# Side-chain swaps in a minibinder against Araneidae gamma-glutamylcyclotransferase

The target is gamma-glutamylcyclotransferase from Araneidae.

Target sequence: MSFFYFAYGSNMLTQRMHINCPSALFKCIGELKGFRLSSTDFAHTWKGGAATILESKNDSVWGVVWEISKNHEEKLDMQEKGYQPLNLPIEANLFGRLDCKVYQKLVCKEDVALVSYIYKKVCIQGAKEHGLPLHYIKKLQAIQDNNYKGPIEIPIKIDF

Starting binder sequence: DILEFLRFIAAGTADTMMQLDEDEPEAFFRSRMRDFVQNLRAEGISDEEVEEFAEAFRARVRTLYAEARRAAASGGGSRRRRRR

Computed backbone of the complex, before any changes:
């Protein structure tokens, strides 16, 4: 048995996704309408703000839809500790509307904490790897970061 | 760079197709082709250039997939290179 998971942050990068969910199979890219990206509460792992989504009527968040074995759902939930799991419709070209598990920060307060440079690079590389819209990748590139380039304790390899 | 973008997506497409069974690889390939074409059109690339890039994408995916299929059929160890 499997479920769909929509990743809009570091889990867009396959290398990152497979650390805790090695069964994750790329399904498609997708668009979450009515939301925008934000960052909040400092995440020790990334040395910067943690990505989240906030309702925003005329905005969209693009990401990667993964198909994941139910056996790995608990591990994914543990990785996303501090976020609440939601079930939201994701728009995908050939597949139409897919109901996906999406994580949103439990406390939806706008504490402006910049993402780290390394975190932003991981997200951008995941977006490029899966072919998210180029205009969206440009938006990710324009996000202000805190210039922290590492080290991080997550075993991923990123070229700067 | 569009060519770098094309190469990344084509390789990932072929790799995913190798993990799928029956008629699923062809459906997946069509989905990726549509995404790629839409991406280029959204950037304002001319219809002529979009068509050229689309053909290049198709050719590269087909080549990589065929090569991977041949390696797997010959019983080579590369068949065991699964994405996880």

All structures and binding changes come from computational predictions, and none is measured.

## Trial 1: F8L

Binder F8, in helix 1, only grazes target E129. Introducing F8L is predicted to raise binding to the target. L8 lies lightly against target K128 and E129, and binder F5 gains packing on target I137. The smaller hydrophobic side chain may let the helix settle more closely. F8L enters the running best.

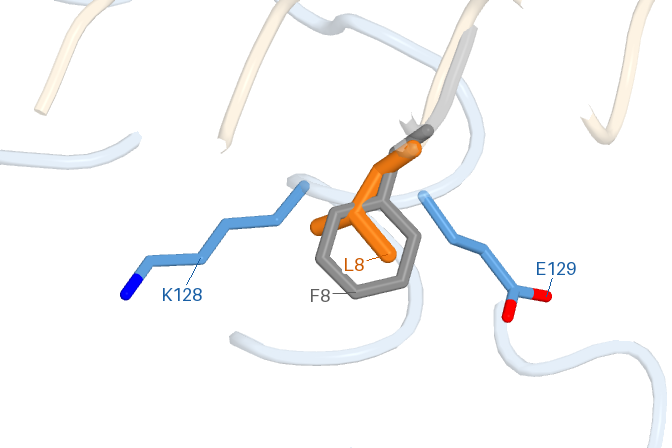
F8L beside target K128 and E129, with the old side chain gray, the new one orange and target residues blue. Dashes in these pictures mark polar contacts in a single prediction; the text follows the consensus of the predictions, so the two can differ.

## Trial 2: T16V

Binder T16, in helix 1, brushes target L25 and F26. Introducing T16V sharply lowers predicted affinity, and the variant has no reliable docked position. Valine is similar in size but lacks the hydroxyl, which may matter, although such faint contacts do not explain the loss. T16 stays.

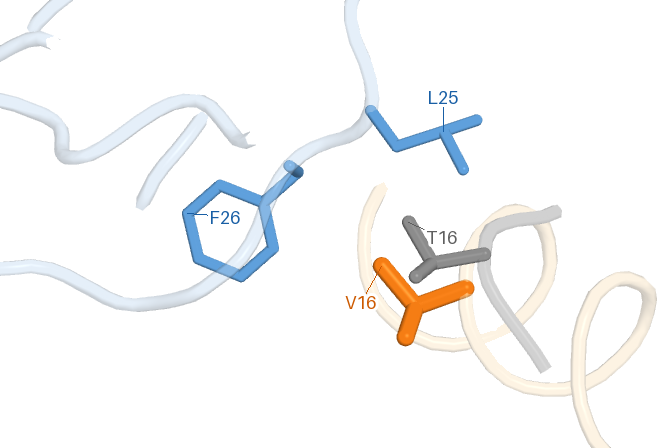
T16V beside target L25 and F26.

## Trial 3: R32Q

Binder R32, in helix 2, rests on target F26 and hydrogen-bonds to the backbone of target H130. According to the prediction, the R32Q variant binds far worse than the running best. Its placement is uncertain, so the cause could be either lost arginine contacts or a poor fit of glutamine itself. R32 stays.

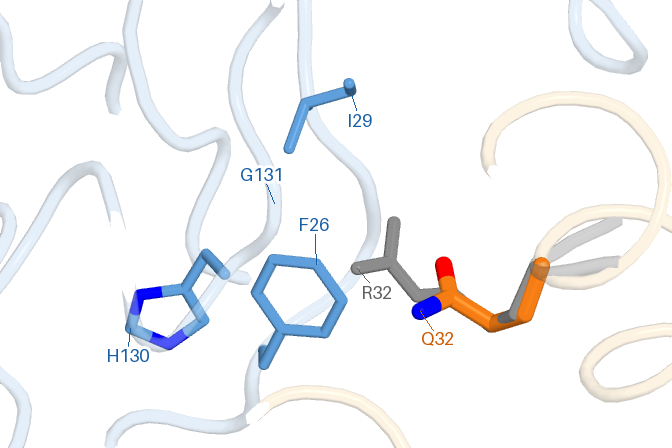
R32Q laid onto the earlier pose, with target F26, I29, H130 and G131.

## Trial 4: Q19R

Binder Q19, in helix 1, lies against target L25. Carrying Q19R, the modelled complex appears much more stable than the running best. R19 keeps that packing and adds hydrogen bonds to the backbone of target P22 and A24. Its long chain probably lets it cover the leucine while its guanidinium reaches backbone carbonyls. Q19R is carried forward.

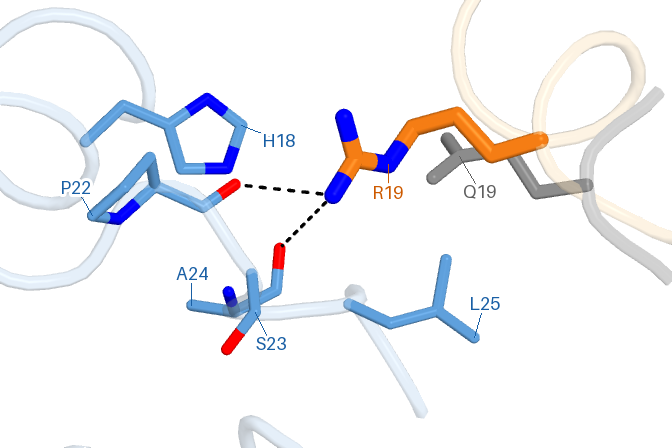
Q19R beside target P22, A24 and L25.

## Trial 5: E43R

Binder E43, in helix 2, packs against target L134, hydrogen-bonds to the H135 backbone and forms a salt bridge with K138. With E43R, predicted binding deteriorates severely, and no dependable pose emerges. The swap likely replaces attraction to target K138 with repulsion. E43 stays.

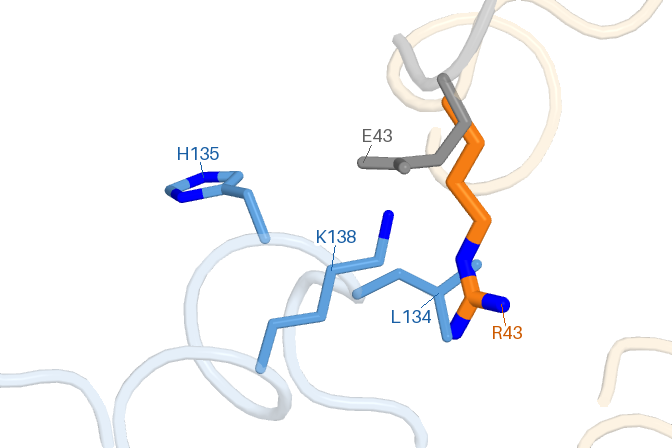
E43R laid onto the earlier pose, with target L134, H135 and K138.

## Trial 6: L8Q

In the running best, binder L8 packs against target K128 and E129. Under L8Q, computed affinity moves steeply downward. The binder shifts, leaving Q8 in only glancing contact with target I29, N93 and G131. A polar amide probably suits the aliphatic stems of K128 and E129 less well than leucine does. L8 stays.

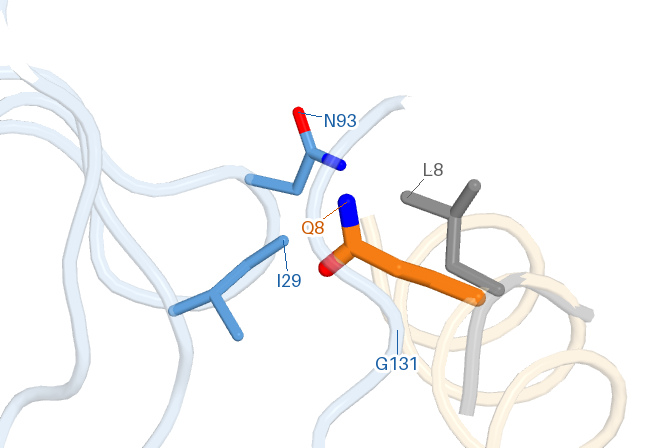
L8Q with the old binder laid onto the new pose, beside target I29, N93 and G131.

## Trial 7: F28L

Binder F28, in helix 2, sits against target F26. Introducing F28L is expected to lower binding greatly. L28 still meets F26, but binder R32 and N39 lose their hydrogen bonds to the backbone of target H130 and L132, respectively. New contacts, including a salt bridge from binder E4 to target K128, do not compensate. The aromatic pairing may hold helix 2 in register. F28 stays.

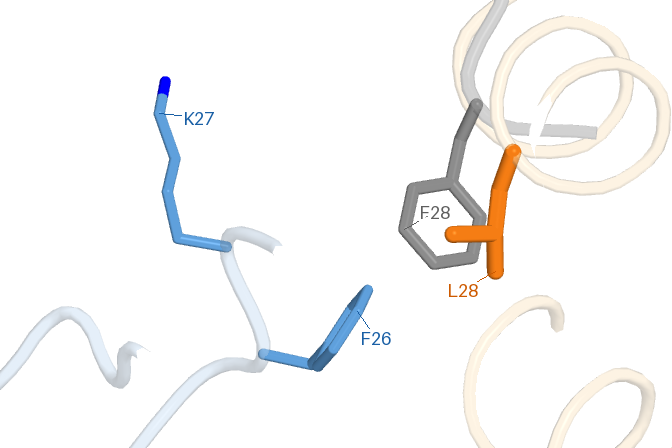
F28L beside target F26 and K27.

## Trial 8: N39Y

Binder N39, in helix 2, hydrogen-bonds to the backbone of target G131, L132 and L134 and packs against P133. Introducing N39Y into the binder greatly reduces its predicted affinity, leaving no trustworthy pose. A compact amide can both donate and accept hydrogen bonds close to this loop, an arrangement that bulky tyrosine probably cannot reproduce. N39 stays.

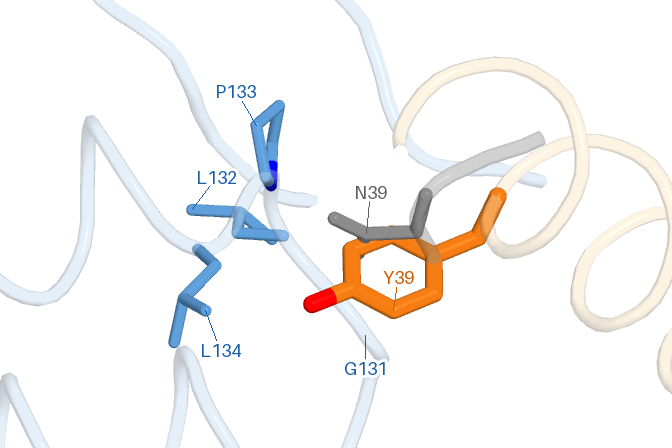
N39Y beside target G131, L132, P133 and L134.

## Trial 9: R19N

Binder R19 covers target L25 and bonds to the backbone of target P22 and A24. According to the prediction, the R19N variant binds much more weakly than the running best. N19 loses the hydrogen bonds and scarcely reaches L25. Together with the original glutamine, this suggests that the position rewards length. R19 stays.

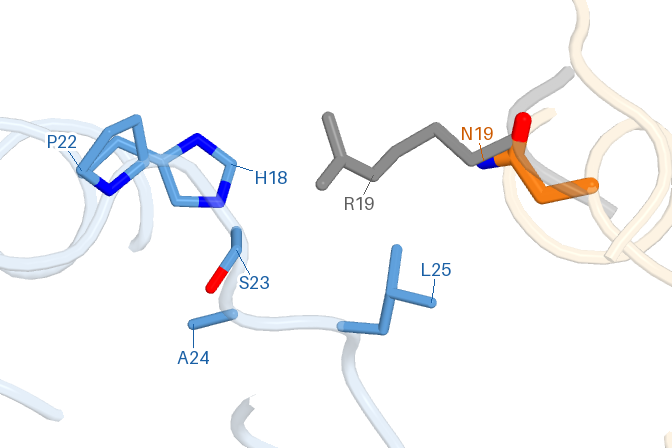
R19N beside target P22, A24 and L25.

## Trial 10: I9F

Binder I9, in helix 1, rests on target G131. Carrying I9F, the predicted complex appears more stable than the running best. F9 spans target H130 and G131, plausibly because glycine leaves room for a flat ring against the backbone. Binder E4 gains a salt bridge with target K128, and binder T16 and N39 gain packing on target F26 and L134, respectively. Binder Q38 loses its hydrogen bond to target N93. I9F is carried forward.

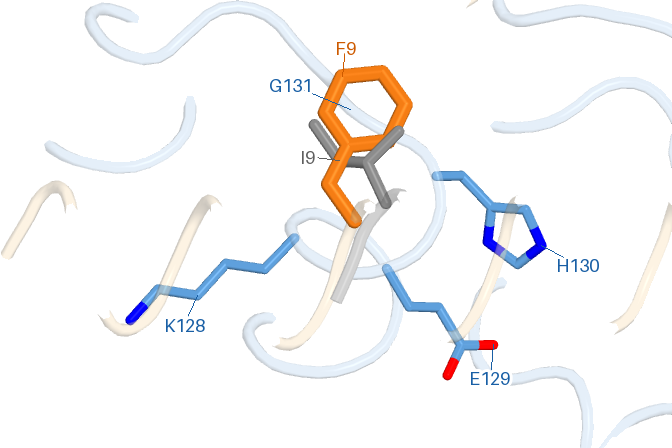
I9F beside target H130 and G131.

## Trial 11: F9T

Binder F9 now covers target H130 and G131. With F9T, modelled binding deteriorates versus the running best. T9 hydrogen-bonds to the backbone of target K128, but the ring's packing disappears. Binder L8, L20 and R32 also lose packing on target E129, L25 and F26, respectively, although R32 gains some on H130. Nonpolar coverage seems worth more here than the hydrogen bond. F9 stays.

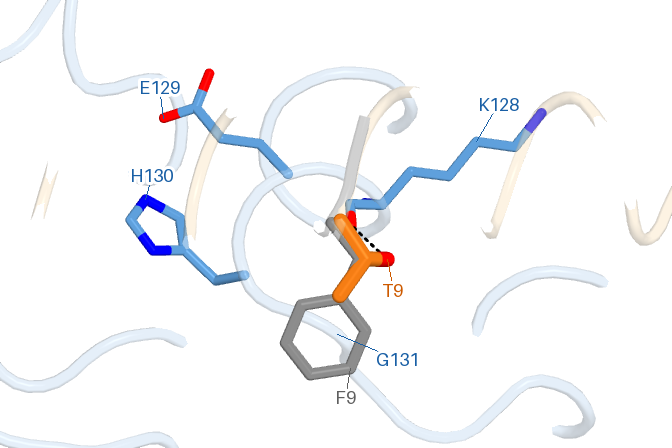
F9T beside target K128, H130 and G131.

## Trial 12: R32V

Binder R32 still contacts target F26 and the H130 backbone. Under R32V, predicted affinity barely moves. V32 has no persistent target contact. Binder N39 trades its contacts with target G131, L132 and P133 for a hydrogen bond to N93, while binder I2 and Q38 gain packing on target L134 and N93, respectively, which may compensate. Arginine thus seems dispensable in this design. The contacts do not explain why glutamine fared so much worse, although that trial preceded Q19R and I9F. R32 stays.

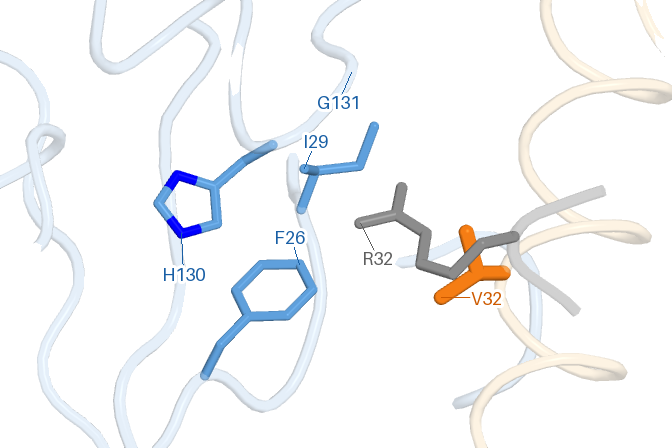
R32V beside target F26, I29, H130 and G131.

## Trial 13: E4R

Binder E4, in helix 1, forms a salt bridge with target K128. Introducing E4R is predicted to leave binding essentially intact. R4 brings a like charge near K128, but hydrogen-bonds to the backbone of target D159 and leans on F160. These contacts may offset the lost charge pair. E4 stays.

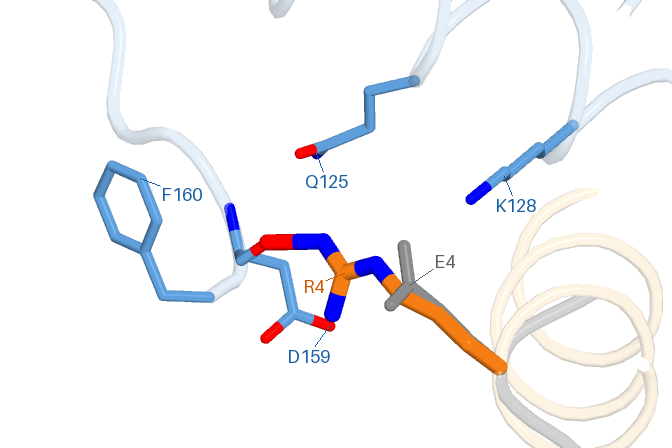
E4R beside target K128, D159 and F160.

## Trial 14: E4Q

This swap removes the charge of binder E4, the partner of target K128. Introducing E4Q keeps the binder's computed affinity about the same. Q4 hydrogen-bonds to target K128 and the D159 backbone. With acidic, basic and neutral residues performing alike, the salt bridge seems readily replaceable. E4 stays.

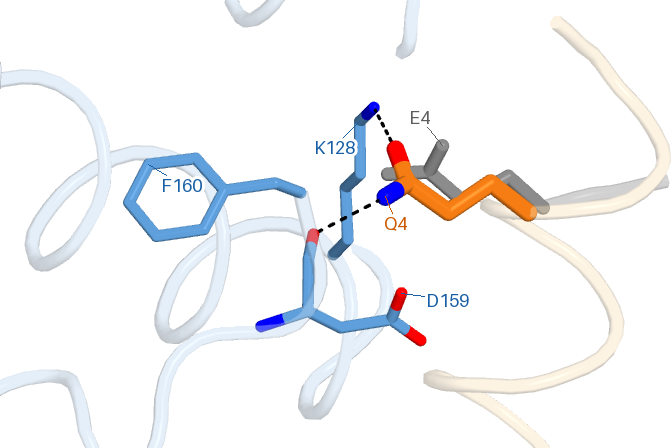
E4Q beside target K128, D159 and F160.

## Trial 15: E43D

Binder E43 contacts target L134, the H135 backbone and K138. According to the prediction, the E43D variant binds about as well as the running best. The shorter D43 loses the backbone hydrogen bond but keeps the packing and the salt bridge. Set against E43R, this suggests that charge matters more than reach. E43 stays.

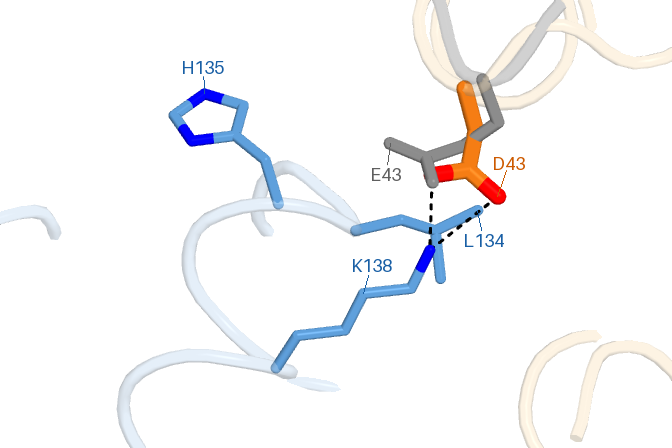
E43D beside target L134, H135 and K138.

## Trial 16: L40R

Binder L40, in helix 2, has only marginal contact with target L134. Carrying L40R, the modelled complex appears far less stable than the running best, and its pose is unreliable. The original contact does not account for this; a long, charged side chain may disturb the binder's own packing or the nearby hydrophobic surface. L40 stays.

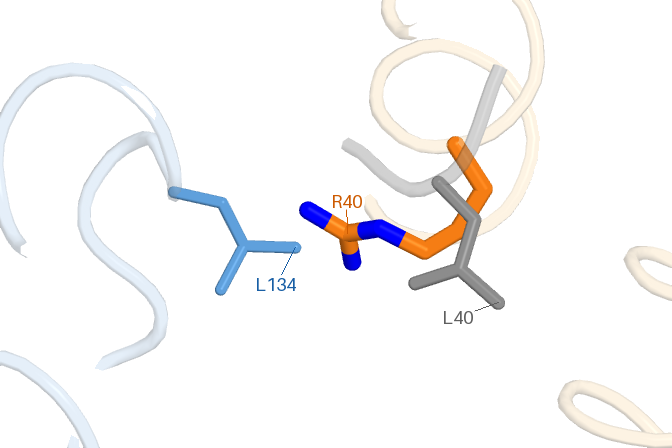
L40R laid onto the earlier pose, with target L134.

## The final design

The best design overall carries F8L/I9F/Q19R. It is predicted to bind far better than the starting binder, with a confidently modelled interface.

Final binder sequence: DILEFLRLFAAGTADTMMRLDEDEPEAFFRSRMRDFVQNLRAEGISDEEVEEFAEAFRARVRTLYAEARRAAASGGGSRRRRRR

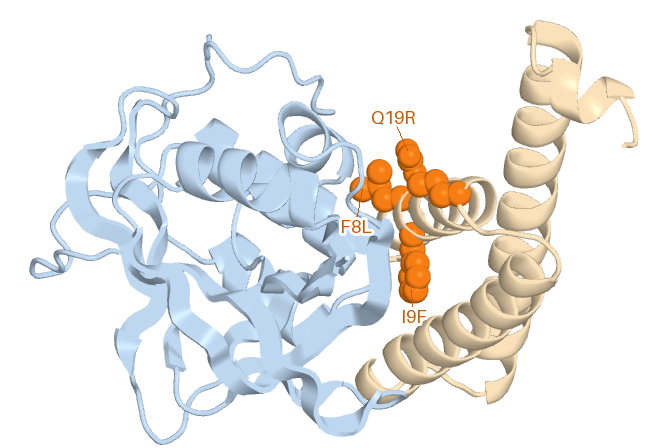
The final complex, with the target pale blue, the binder pale orange and the side chains changed by F8L/I9F/Q19R as orange spheres.

## What the target wants from a binder

Along target K128 to G131, the predictions favor hydrophobic side chains on binder helix 1: leucine at 8 and phenylalanine at 9. Binder F5, which is not varied, extends this packing to target L134 and I137.

Around target L25 and F26, they favor threonine at binder position 16, an aromatic ring at 28 and a long arginine at 19. R19 packs on L25 in the final model, but its earlier backbone hydrogen bonds are not seen there, so their role is uncertain.

From target G131 to K138, they favor a compact amide at binder position 39 to engage the backbone, leucine at 40, and either acidic residue at 43 to pair with K138. Binder position 4 tolerates varied charge, while 32 accepts arginine or valine.

The predictions argue against the polar swaps tried at binder positions 8 and 9, valine at 16, shorter side chains at 19 and 28, glutamine at 32, tyrosine at 39, and arginine at 40 or 43.